Q: The target is small ribosomal subunit protein bS20: MANHKSALKRIRSNETKRLRNRYQHKTTRNAIKKLRDADKKEAEGMLPSVISMVDKLAKKNIIHDNKAANLKSQLTKHVAAL

The starting binder is an antibody Fv: VH: QVQLQESGPGLVKPSETLSLTCTVSGFKIFFYDSHWVRQAPGKGLEWLGVIYFYGDEDYNTPFTSRLTISVDTSKNQFSLKLSSVTAADTAVYYCARGDDDALDHWGQGTLVTVSS VL: EIVLTQSPDFQSVTPKEKVTITCRASQSVDITIHWYQQKPDQSPKLLIKHTSTLESGIPSRFSGSGSGTDFTLTINSLEAEDAATYYCQQDDDFLGTFGQGTKLEIK

Predicted structure:
């Protein structure tokens, strides 16, 4: 009896986490896409806010700290090379 | 010109590890998600997995224990390792670029045959 | 775990004809789907993304629609070069599975 209810709760919990992660990644993904397509001046202006968005994902444990650090490094290198 | 190209051995022995590299040009890999898809001879497309731009991976359920996808942003490359292969793993392997989960550019594909 | 079932598996069609291919999801979830074309001995090519958005460079005779569990790809005036296998793919954050494919042959 308890196993069926527990299994259903786990299924819904996992799906909710996946949907939350998709939403939270989507805002940051969109900001990164805008920075990707921006010229140097625009990208330099955007970079601090995009870095903050990446840091927020790490703070919420949506991405690992090491992956956030790598992403910030790559974004900074991209803007510097424009 | 967005381009993706698969490379690696075309023949792999059973029980060994299949290892492929996708080399890309015309875009920076870290702005996109990187996918692997395969197609057994005469069969349909089978999605294998993805490494997201933020470094996490997802794998199709049958492959979660055997498949690793990794990325090297400095070389603009990503890779597939599939362990413990059998004849059922014989297929054309494609790498593909993901943008919002759509696979908008594909490599030409490389046939990998698993045979003694 | 969403299974995509395409219909038909195979269809022989006449040029200039309107053709509709369907993709049905096994569960009603808030998903979109993508459509790909694969010609013989070629890599797949993205046609339609997010259910209805035509990919750049794809002829306007292709269109997509649907929601919930039922999705369609429409070719309004079929051309001989449209002979190919067509695949739908689900837009699920962590699963990118494909339908089994629909092969179109031109008479």

Where do they meet?

A: On a mostly helical surface, where basic R18, R22, R29, K33, R36 and K67 accompany nonpolar I32, L57, I63, L71 and L75. All structures and outcomes here are computed, not measured. Binder residues are marked VH or VL, unmarked residues are the target's, and numbering is sequential along each chain.

Q: If we introduce VH Y54G, should we expect the binder to improve?

A: No, expect a decline from the start, which remains the running best. The tyrosine rests against H25 and I63, whereas glycine only grazes K67 and L71, probably leaving that surface unfilled.

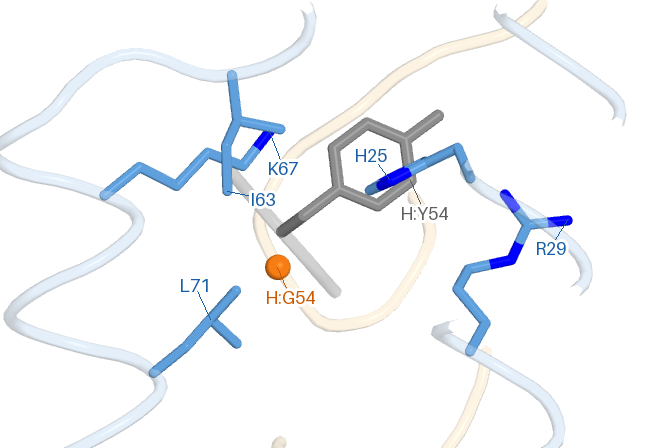
VH Y54G near H25, I63, K67 and L71, with the old side chain gray, the new residue orange and target residues blue. Each close-up shows one of several predicted models, with close polar atoms joined by dashes; only those that persist from model to model count as bonds in the text.

Q: Claim: VH K28R + VH F31I + VH D99E binds better than the running best. Agree or disagree?

A: Disagree; predicted binding is far worse. The original residues supply, respectively, a hydrogen bond to H78, packing against I32, R36 and H78, and a salt bridge to K33. The variant cannot be placed reliably, and no single substitution can be blamed.

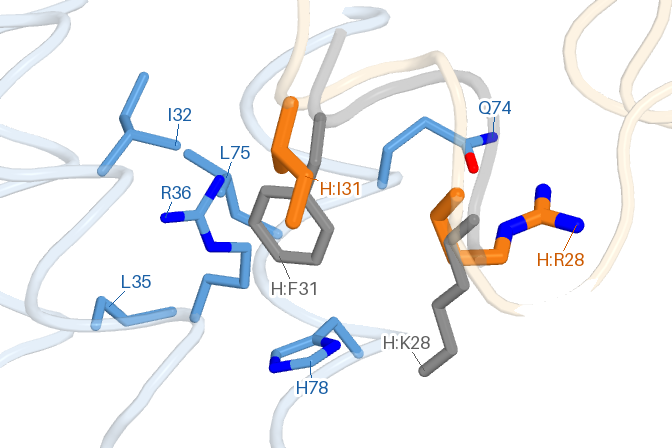
VH F31I + VH K28R near I32, R36 and H78.

Q: Does VH F30H do anything to binding at all?

A: Yes, it is predicted to weaken it. Phenylalanine lies against L71, Q74 and L75. The more polar histidine may suit those leucines poorly, though its position is uncertain.

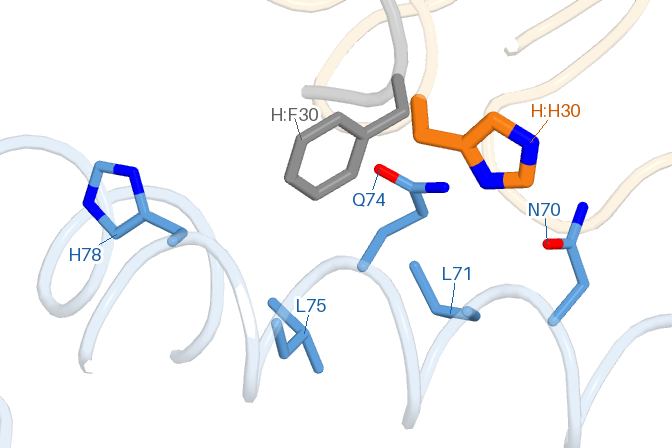
VH F30H near L71, Q74 and L75.

Q: Does VH Y52D + VH Y54F + VL D92F gain or lose affinity?

A: It gains predicted affinity and becomes the running best. VH D52 turns a faint contact with R29 into salt bridges with R22 and R29. VH F54, lacking the hydroxyl, nestles among H25, T28, R29, I32, L57 and L71, while VL F92 makes no lasting contact. Both VH substitutions plausibly help, but neither is isolated.

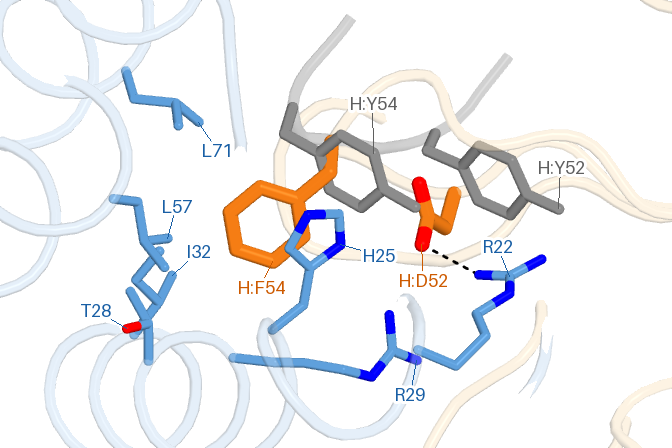
VH Y54F + VH Y52D near R22, R29, I32, L57 and L71.

Q: Judge VH K28Q + VH F31V: does binding drop?

A: Yes, predicted binding drops. Valine keeps the contacts with R36 but loses the ring's reach to I32, L75 and H78. That seems the likelier cause, since VH K28 only brushes H78 in the running best.

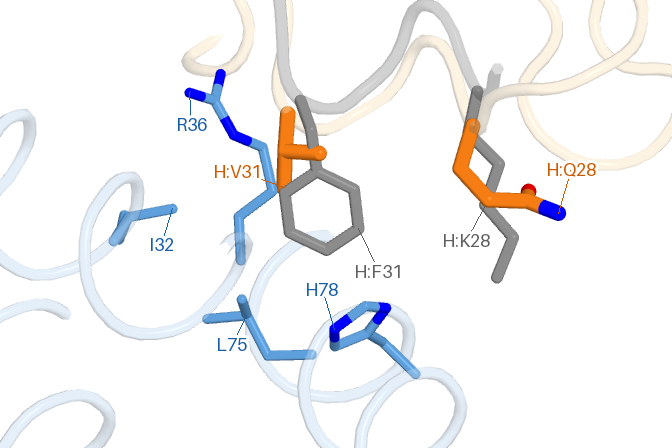
VH F31V + VH K28Q near I32, R36, L75 and H78.

Q: Does VH D56W + VH D99Y weaken or strengthen the grip?

A: It weakens the modelled grip. Tryptophan trades a hydrogen bond to H25 for packing against N21, R22, H25 and I62, and tyrosine leans on R36 in place of a salt bridge. Bulk apparently fails to compensate for two lost acids.

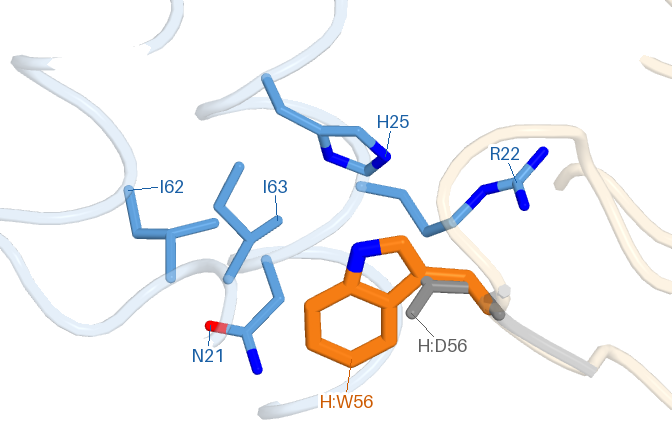
VH D56W near N21, R22, H25 and I62.

Q: Should we expect VH F53L + VH G55D to improve the binder?

A: Yes, improvement is expected, and this becomes the running best. VH D55 forms a salt bridge with K67, which glycine hardly reaches. VH L53 gives up the ring's packing against R29 and I32 but hydrogen-bonds to K67 through the backbone. Engaging that lysine may explain the pair's gain.

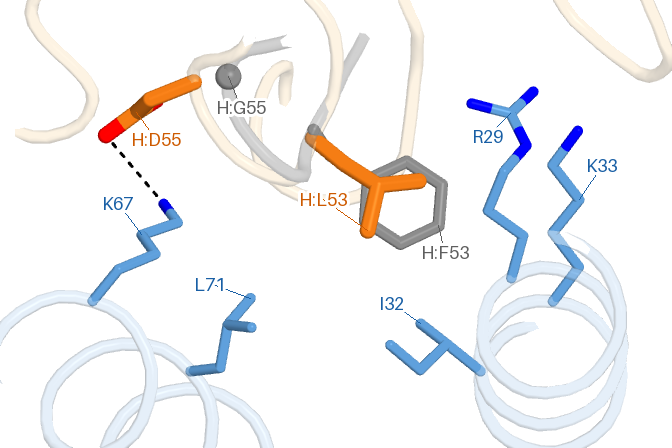
VH F53L + VH G55D near R29, I32 and K67.

Q: Claim: VL T32S + VL F92D is a better binder. Agree or disagree?

A: Disagree; it is predicted to be about equal, so the running best stays. Neither position holds a steady target contact before or after.

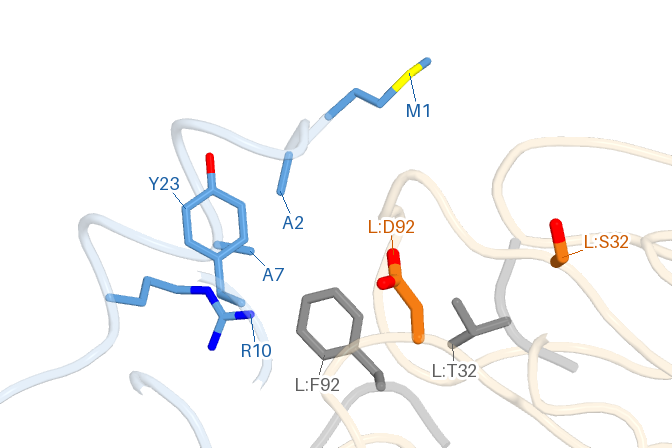
VL F92D + VL T32S, shown with A7, R10 and Y23.

Q: Does VH D58Q affect binding at all?

A: Not really, it is computed to be neutral. Salt bridges to R18 and R22 fade to slight contacts, so the contacts do not explain why this is tolerated.

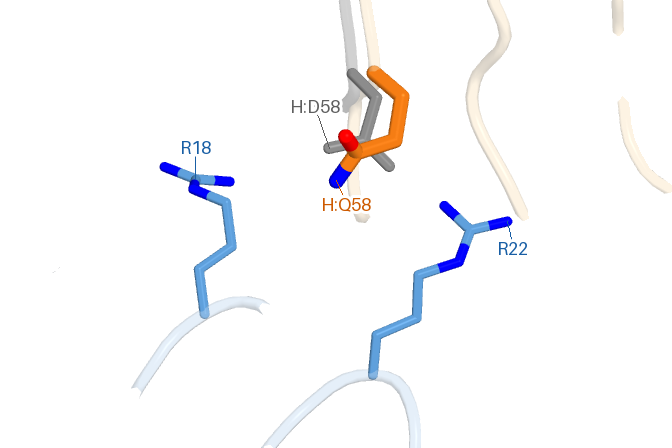
VH D58Q near R18 and R22.

Q: Explain whether VH F31K gains or loses affinity.

A: It loses a great deal of predicted affinity. The ring fits against I32, R36, L75 and H78, while the lysine variant has no dependable placement. A positive charge probably suits neither the nonpolar residues nor R36.

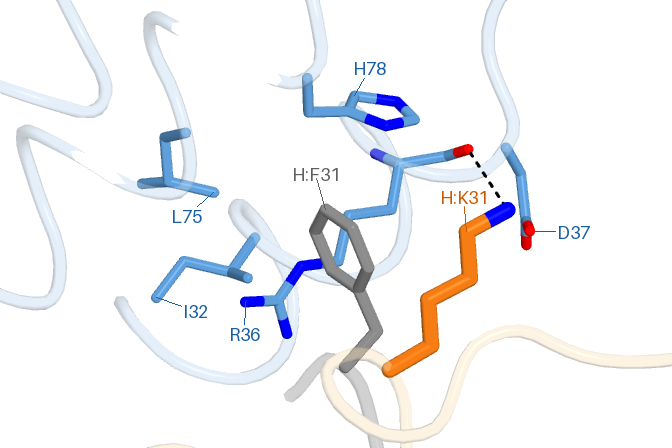
VH F31K near I32, R36, L75 and H78.

Q: Judge VL F94Q: does binding drop?

A: No, predicted binding holds steady. Glutamine keeps the contact with R22 and loses L19, suggesting the ring is dispensable.

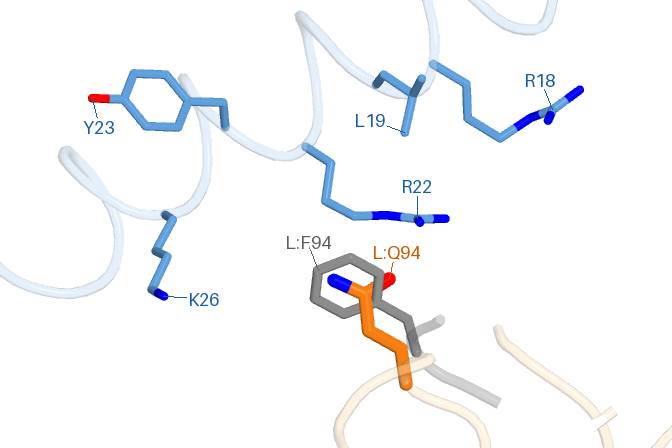
VL F94Q near L19 and R22.

Q: Does VH D56S + VL D30F weaken or strengthen the grip?

A: Neither, the modelled grip is essentially unchanged. Serine gives up a salt bridge to R22 and a hydrogen bond to H25, perhaps offset by VH D52 settling against R22. VL position 30 has no stable contact either way.

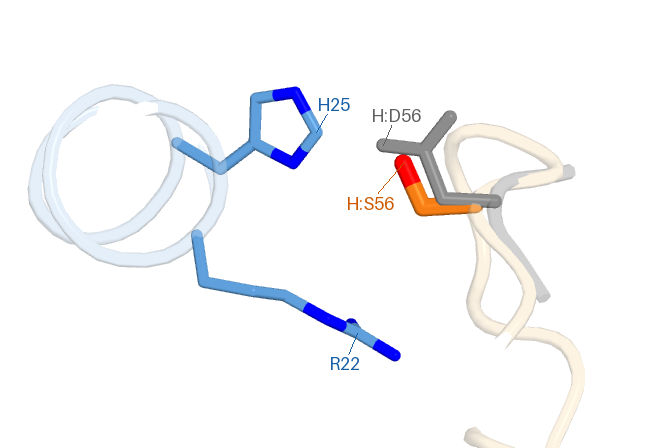
VH D56S near R22 and H25.

Q: If we introduce VH F30N + VL F92L + VL L95A, should the binder improve?

A: No, expect a decline. Asparagine keeps Q74 and hydrogen-bonds to N70, but leaves L71 and L75, and the binder shifts. Both VL positions are marginal contacts, so the polar VH substitution is the likeliest cause, though it is not isolated.

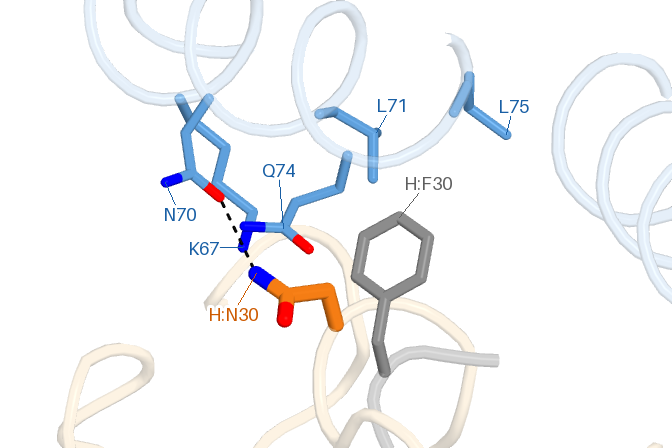
VH F30N near N70, L71, Q74 and L75.

Q: Claim: VH K28T + VH D58E + VL T32A beats the running best. Agree or disagree?

A: Disagree; predicted binding is about equal. Glutamate preserves the salt bridges to R18 and R22, and the other two positions have little contact to lose.

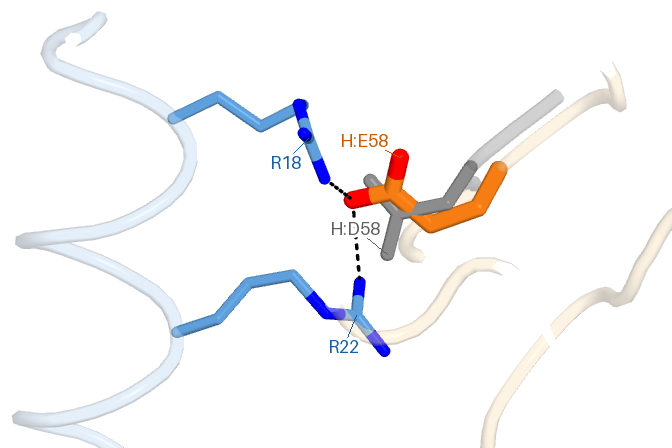
VH D58E near R18 and R22.

Q: Does VH F30V do anything to binding?

A: Yes, it strengthens predicted binding and becomes the running best. Valine keeps Q74 but lets go of L71 and L75. Meanwhile VH F31 exchanges I32 for Q74, VH Y32 gains a hydrogen bond to R36, and framework VH T73 gains one to N70. A smaller side chain that stays nonpolar, unlike histidine or asparagine, may let its neighbours settle better.

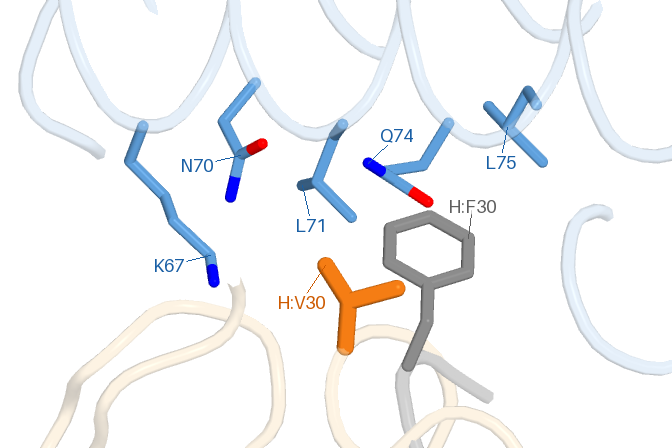
VH F30V near N70, L71, Q74 and L75.

Q: Does VH D56S + VH Y59L gain or lose affinity?

A: Neither; predicted affinity is conserved. Serine loses the hydrogen bond to H25, but VH D52 picks one up, possibly compensating. VH position 59 makes no steady contact with either side chain.

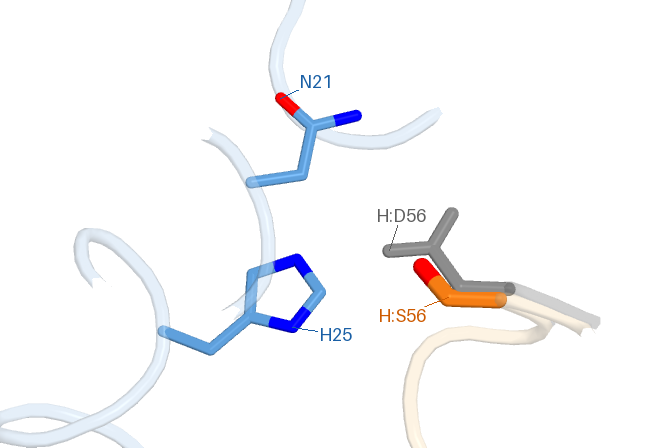
VH D56S near N21 and H25.

Q: Judge VL L95D: does binding drop?

A: No, it is expected to hold steady. A faint contact with R18 disappears and the binder shifts. R22 loses its salt bridges with VH D52 and VH D58 but gains one with VH D101, so the acids may stand in for one another.

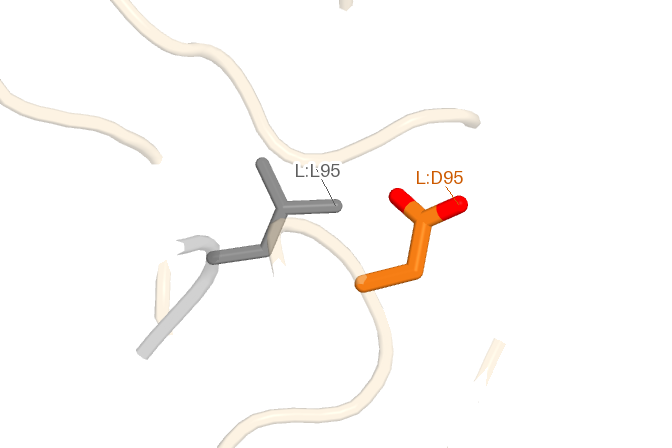
VL L95D, with the old binder overlaid on the new pose and no target residue close enough to draw.

Q: Which design is best overall?

A: The one carrying VH F30V + VH Y52D + VH F53L + VH Y54F + VH G55D + VL D92F. It is predicted to bind far better than the start, with a confidently modelled interface.

Its sequence is: VH: QVQLQESGPGLVKPSETLSLTCTVSGFKIVFYDSHWVRQAPGKGLEWLGVIDLFDDEDYNTPFTSRLTISVDTSKNQFSLKLSSVTAADTAVYYCARGDDDALDHWGQGTLVTVSS VL: EIVLTQSPDFQSVTPKEKVTITCRASQSVDITIHWYQQKPDQSPKLLIKHTSTLESGIPSRFSGSGSGTDFTLTINSLEAEDAATYYCQQDFDFLGTFGQGTKLEIK

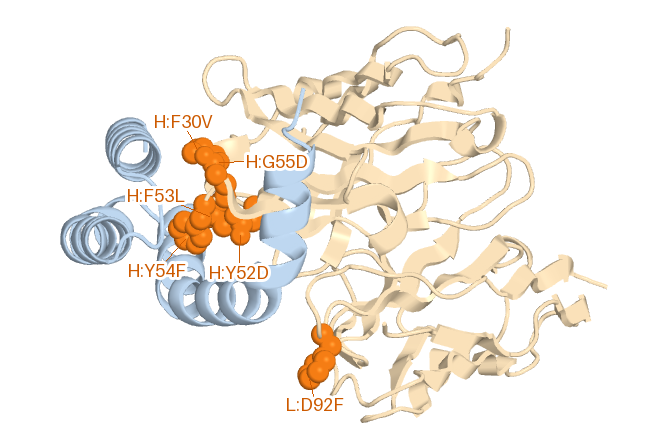
The final complex, with the target pale blue, the binder pale orange and side chains that differ from the start as orange spheres.

Q: What does this target want from a binder?

A: The predictions favor two aromatic anchors in the first two VH binding loops: VH F31 against R36, Q74, L75 and H78, and VH F54 in the patch around H25, I32, L57, I63 and L71. At VH position 30 they favor compact, nonpolar valine, and the best design has VH L53 resting against R29 and I32.

Around this core, they favor acids facing the basic residues: VH D33 at R29, VH D52 at R22 and R29, VH D55 at K67, VH D99 at K33 and R36, and VH D100 at K33, although none of these is tested alone. VH positions 56 and 58 tolerate serine and glutamine respectively, and the VL positions tried appear to matter little.

The predictions argue against stripping the ring from VH position 54, putting a smaller or positively charged residue at VH position 31, making VH position 30 polar, or replacing both VH D56 and VH D99 with bulky aromatics.